Our target was a CBS domain-containing protein from Bacillota.

Target sequence: MYAKDIMTTSVVSVTLDDSVKTCAKLLMEHQFSGLPVIDEKGQLVGIVTESDLIKRASNVRSPAVLELLGGLIYLDNPNKYIDELKRAMAEKVKDLMSTKVVTINEDDTIEQAATTLLAKKFKRLPVVDSEGKVVGIISRRDILSYLYPASIEQE

Starting minibinder: SKEEVEFSFLRVVFSFYFFIEEYERFVEDNPGDPAAIRAYQREFEEKQRQLNRARRRFEEYQRQ

Every structure and outcome here was computed, and none was confirmed by experiment.

## Candidate 1

We began with two changes to the binder, Tyr17Glu in helix 1 and Glu45Asn in helix 2. This variant was predicted to bind the target far worse. Tyr17 had rested against the target's Lys21, Leu85, Lys86 and Met89, while Glu45 had only grazed the surface. The variant could not be placed reliably, so losing the aromatic ring was only the likelier cause.

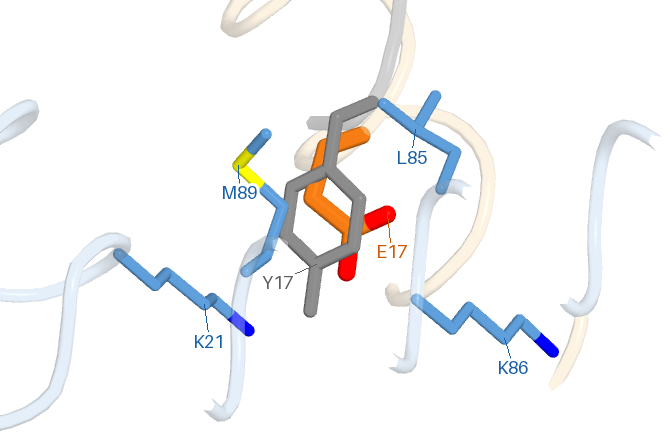
Tyr17Glu, with the old side chain in gray, the new one in orange, and target residues Lys21, Leu85, Lys86 and Met89 in blue. Here and below, any dashes link polar atoms that lie close in one sampled model; the text follows the consensus of the predictions, so the two can differ.

## Candidate 2

Arg49Leu with Asn52His, both in helix 2, improved predicted binding. Arg49 had formed a salt bridge with target Glu67 and a hydrogen bond to the backbone of target Gly70. Leucine gave those up and lay against the target's strand residues Glu67 and Leu72. Histidine reached both of these and target Val65, which asparagine had only brushed. Meanwhile, the binder's Arg53 and Arg56 paired with Glu67, perhaps making up for the lost bridge. Both changes were carried forward.

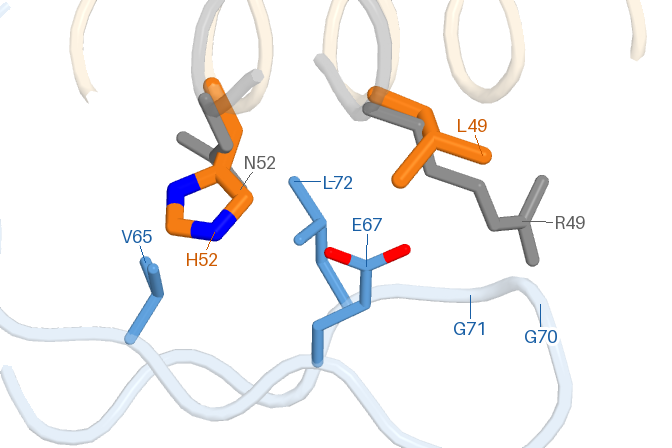
Arg49Leu and Asn52His beside target Val65, Glu67, Gly70 and Leu72.

## Candidate 3

For the Gln48Met variant, the modelled interface bound better. On helix 2, glutamine had hydrogen-bonded to target Tyr74. Methionine lost that bond but stayed against the ring and also reached the target's Pro63 and Leu72. A flexible, nonpolar side chain apparently suited this greasy patch, and Met48 joined the best design so far.

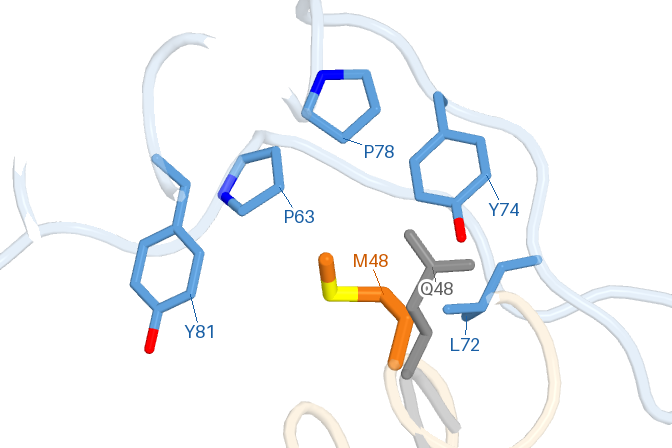
Gln48Met among target Pro63, Leu72 and Tyr74.

## Candidate 4

Val12Ala, together with the reversions Met48Gln and Leu49Arg, weakened predicted binding. Binder position 12 made no lasting contact either way. Gln48 drew back to target Tyr74, and Arg49 only skimmed the target, without regaining its salt bridge. The binder's Arg53 also lost its bridge to target Glu67. That pointed toward the reversions as the cause, and we kept Met48 and Leu49.

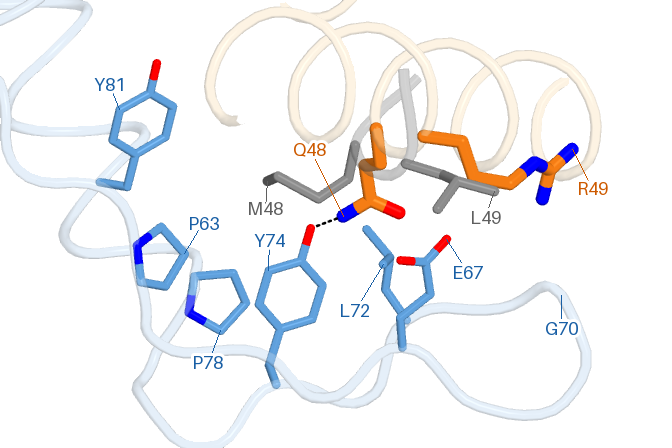
Met48Gln and Leu49Arg with target Pro63, Glu67, Leu72 and Tyr74.

## Candidate 5

With Val13Ile and Tyr17Asp in the binder's first helix, the complex was expected to be far less stable. Aspartate gained a salt bridge to target Lys21 but lost the target's Leu85 and Lys86. Isoleucine kept target Ala57 and also lost Leu85. The new charge pair seemed a poor trade for nonpolar packing along this target helix.

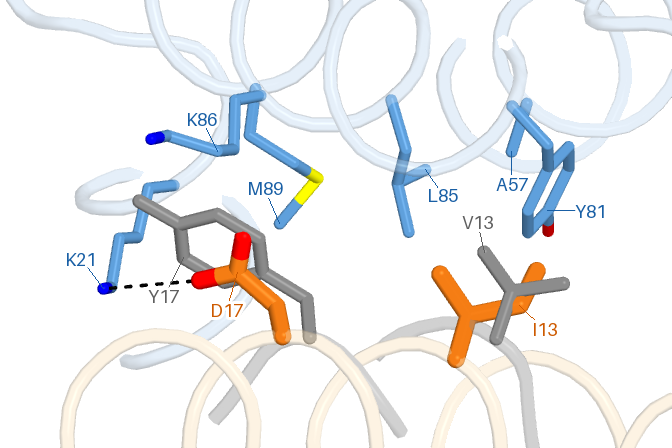
Tyr17Asp and Val13Ile near target Lys21, Ala57, Leu85 and Lys86.

## Candidate 6

The His52Arg variant was predicted to bind worse. Histidine had lain across the target's Val65 and Leu72. Arginine kept Val65, left Leu72 and formed a salt bridge with target Glu67. Since the binder's Arg53 and Arg56 already served that glutamate, another positive charge may have added too little to repay the lost packing.

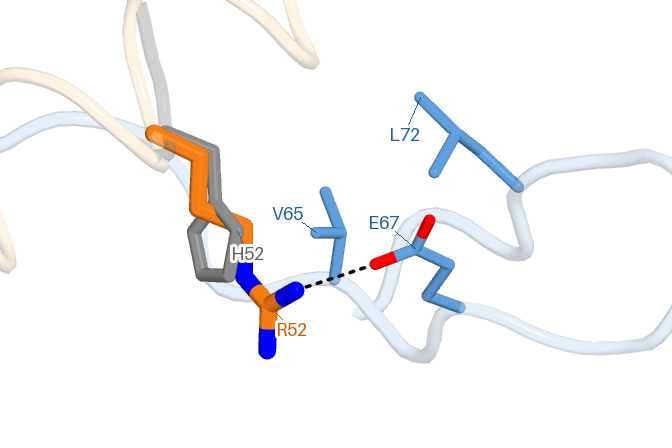
His52Arg beside target Val65, Glu67 and Leu72.

## Candidate 7

Leu49Met made no real difference to computed binding. Methionine covered the target's Glu67 and Leu72, as leucine had, and extended to target Gly71. These similarly sized nonpolar side chains seemed to do the same job, and the best design so far kept leucine.

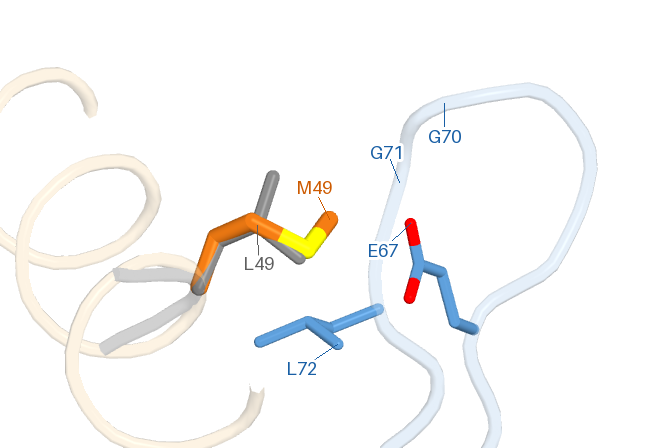
Leu49Met with target Glu67, Gly70, Gly71 and Leu72.

## Candidate 8

For the variant combining Phe7Asp, His52Phe and Phe58Ile, the modelled interface bound worse. Phe7 had leaned on target Glu50, and aspartate put one negative charge beside another. Ile58 lost the hold that phenylalanine had on the target's Ile54 and Ser58. Phe52 retained histidine's partners and added target Glu67, so the other two changes were the likelier culprits.

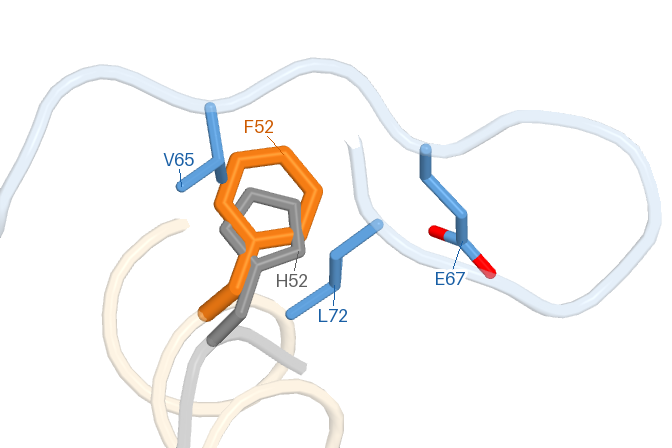
His52Phe against target Val65, Glu67 and Leu72.

## Candidate 9

Phe7Arg, Phe14Lys and Glu21Lys, all in helix 1, greatly weakened predicted binding. No trustworthy arrangement of the complex emerged, leaving us only the old contacts to reason from. Phe14 had occupied a nonpolar patch formed by the target's Ala24, Met28, Leu53 and Met89, where burying a charge would be costly. Binder Glu21 had paired with target Lys21, which a lysine would tend to repel.

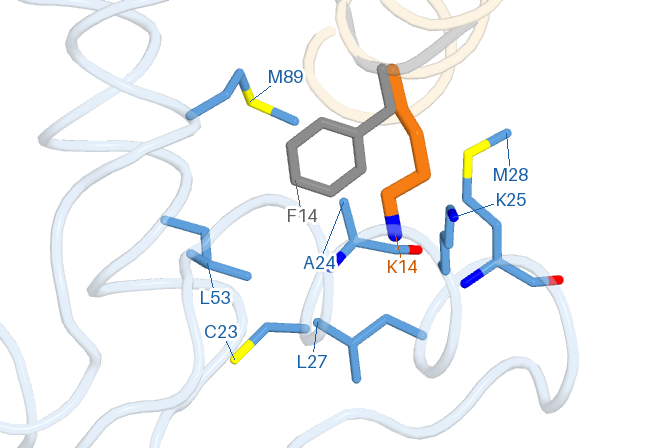
Phe14Lys, overlaid on the earlier design's pose, with target Ala24, Met28, Leu53 and Met89.

## Candidate 10

With Val13Phe and Phe14Val in the binder, the complex was expected to be about as stable as before. The new ring at 13 added target Val60 to its partners, while the smaller Val14 lost the target's Leu53 and Met89. Nearby, binder Leu10 gained target Met28 as binder Phe18 lost it. Gains and losses may have balanced, and neither change was kept.

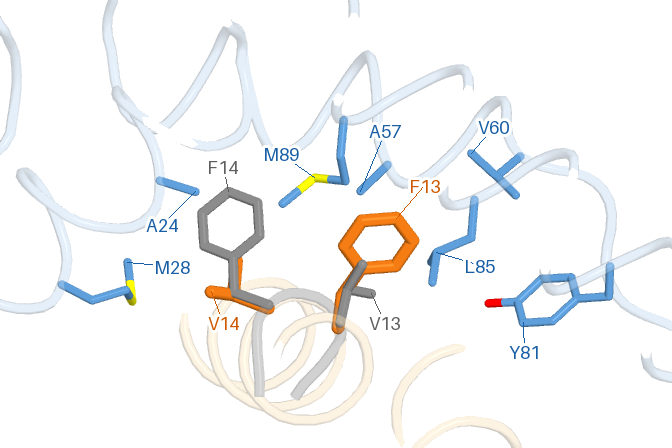
Val13Phe and Phe14Val among target Ala24, Met28, Ala57, Val60, Leu85 and Met89.

## Candidate 11

The variant with Phe14Val, Ile20Val and Met48Phe was predicted to bind about as well as the best design so far. Val14 again reached only the target's Ala24 and Met28, and Val20 stayed on target Ile82. Phe48 kept methionine's partners and added the target's Pro78 and Tyr81, possibly offsetting the loss at 14. None of these was carried forward.

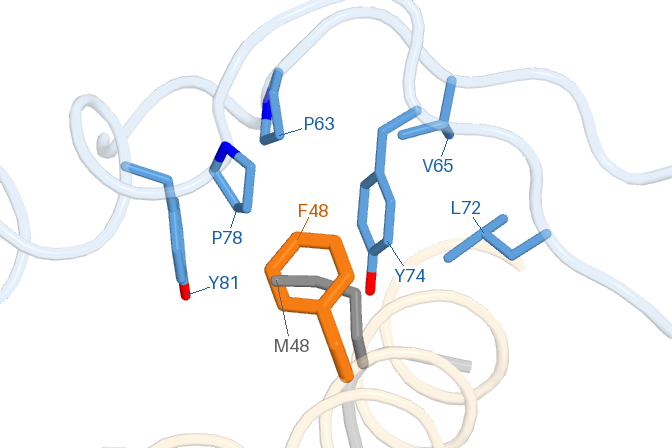
Met48Phe with target Pro63, Leu72, Tyr74, Pro78 and Tyr81.

## Candidate 12

Phe58Leu made essentially no difference to computed binding. Near the end of helix 2, phenylalanine had rested on the target's Ile54 and Ser58, whereas leucine just brushed Ser58. That packing apparently contributed little, which also made position 58 a weaker suspect in candidate 8. Phe58 stayed.

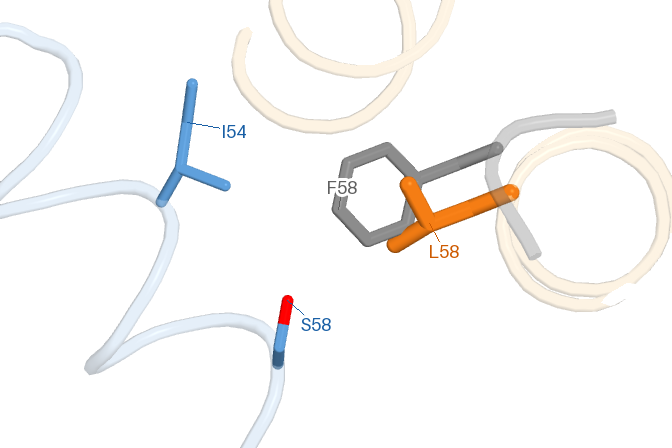
Phe58Leu beside target Ile54 and Ser58.

## Candidate 13

For the variant with Leu10Tyr, Phe18Val and Arg55Glu, the modelled interface bound far worse. Tyr10 kept leucine's partners, reached target Met28 and hydrogen-bonded to the backbone of target Ala24, but it may have crowded binder Phe14, which lost target Leu53. Val18 let go of the target helix spanning Lys21 to Met28. Glu55 still bonded to target Ser62 but lacked arginine's hydrogen bonds to the target backbone at Ala57, Ser58 and Val60. Any of these could have contributed.

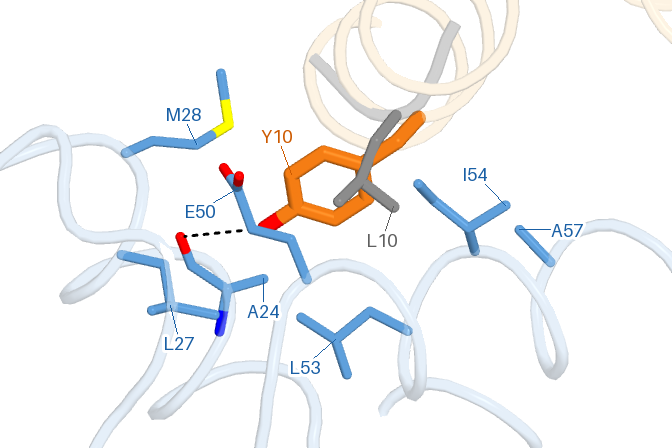
Leu10Tyr among target Ala24, Met28, Glu50, Leu53 and Ile54.

## Candidate 14

Val13Tyr, Ser15Thr and Arg55Tyr together strengthened predicted binding. Tyr55 gave up several of arginine's hydrogen bonds but kept the one to the backbone of target Val60. It lay along the target loop from Arg61 to Pro63, and both touched and hydrogen-bonded to target Tyr81. Tyr13 reached Val60 from helix 1, while Thr15, like serine, hardly met target Met28. Covering the loop with rings plausibly explained the gain, and all three changes were carried forward.

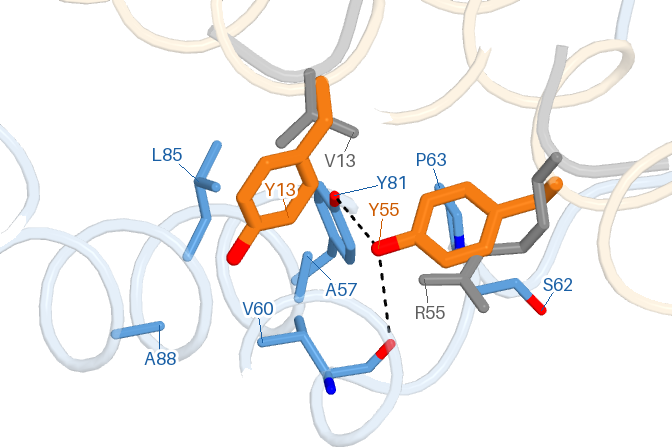
Arg55Tyr and Val13Tyr with target Val60, Ser62, Pro63, Tyr81 and Leu85.

## Candidate 15

With Glu6Lys and Glu59Pro in the binder, the complex was expected to be far less stable. Glu6 had sat against target Ile54, and Glu59 had scarcely reached target Ser62. The variant had no dependable placement, and those modest contacts did not explain so large a drop. Proline may have disrupted helix 2, or the shift toward positive charge may have mattered.

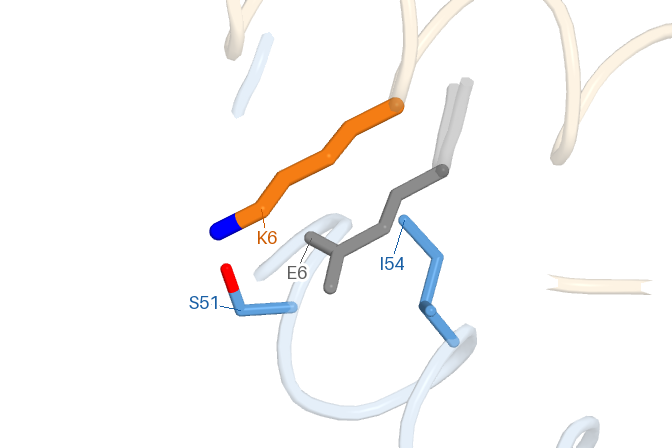
Glu6Lys near target Ser51 and Ile54.

## Candidate 16

The variant with Tyr17Phe and Tyr55Arg was predicted to bind worse. Phe17 kept all of tyrosine's partners. Arg55 recovered its earlier hydrogen bonds but lost the target's Arg61, Pro63 and Tyr81, and the binder's Met48 and Leu51 also came off Pro63. The contacts therefore pointed to position 55.

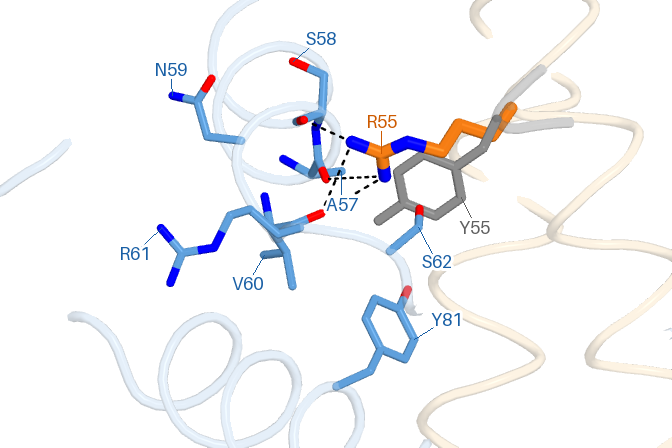
Tyr55Arg beside target Ala57, Ser58, Val60, Ser62 and Tyr81.

## Candidate 17

Tyr17Phe alone made no appreciable difference to computed binding. The ring still lay against the target's Lys21, Leu85, Lys86 and Met89, so the hydroxyl seemed dispensable. This also tied the previous candidate's loss to Tyr55Arg. We kept Tyr17.

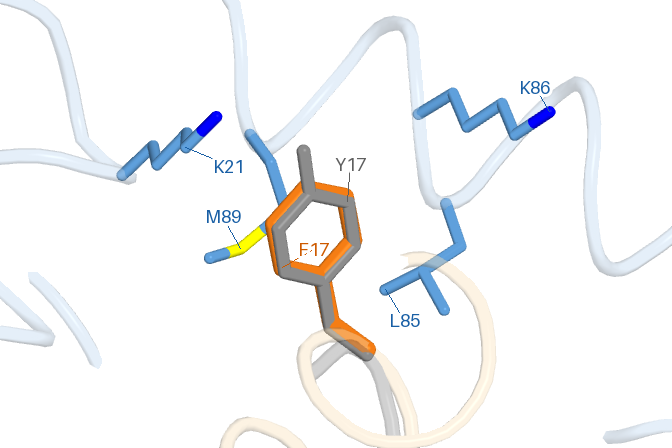
Tyr17Phe with target Lys21, Leu85, Lys86 and Met89.

## The design and its lessons

The best design overall was candidate 14, predicted to bind far better than the start, with a confidently modelled interface. It carried Val13Tyr, Ser15Thr, Gln48Met, Arg49Leu, Asn52His and Arg55Tyr.

Final sequence: SKEEVEFSFLRVYFTFYFFIEEYERFVEDNPGDPAAIRAYQREFEEKMLQLHRAYRRFEEYQRQ

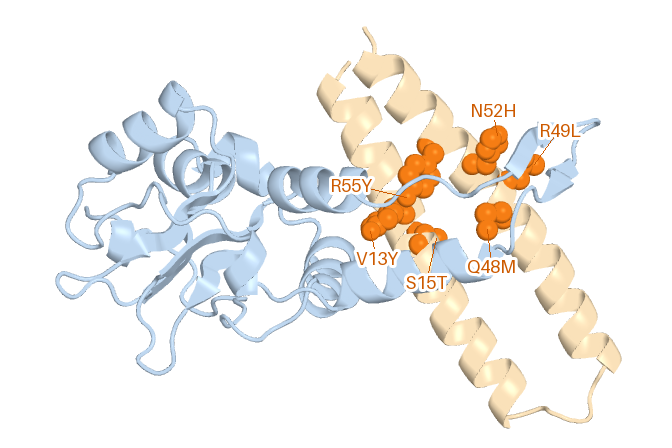
The whole final complex, with the target in pale blue, the binder in pale orange and the side chains that differ from the start as orange spheres.

So what did this target want? On binder helix 1, the predictions favored a nonpolar, largely aromatic face against the target's helices, including Leu10, Tyr13, Phe14, Phe16, Tyr17 and Phe18. Beside it, Glu21 and Glu24 paired with the target's Lys21 and Lys86. Either tyrosine or phenylalanine served at 17, and valine was tolerated at 14 in variants that added a ring elsewhere.

On helix 2, they favored packing against the target's strands and loop: methionine over glutamine at 48, leucine or methionine at 49, histidine over arginine at 52, and tyrosine over arginine at 55. The binder's Arg53 and Arg56 supplied the charge for target Glu67, and position 58 did not need its ring.

The predictions argued against acids at 17 and against trading packing for an extra salt bridge. They also cautioned against charges at 7 or 14, lysine at 6 or 21, tyrosine at 10, valine at 18 and proline at 59, although all of these, like the acids at 17, were tried only alongside other changes.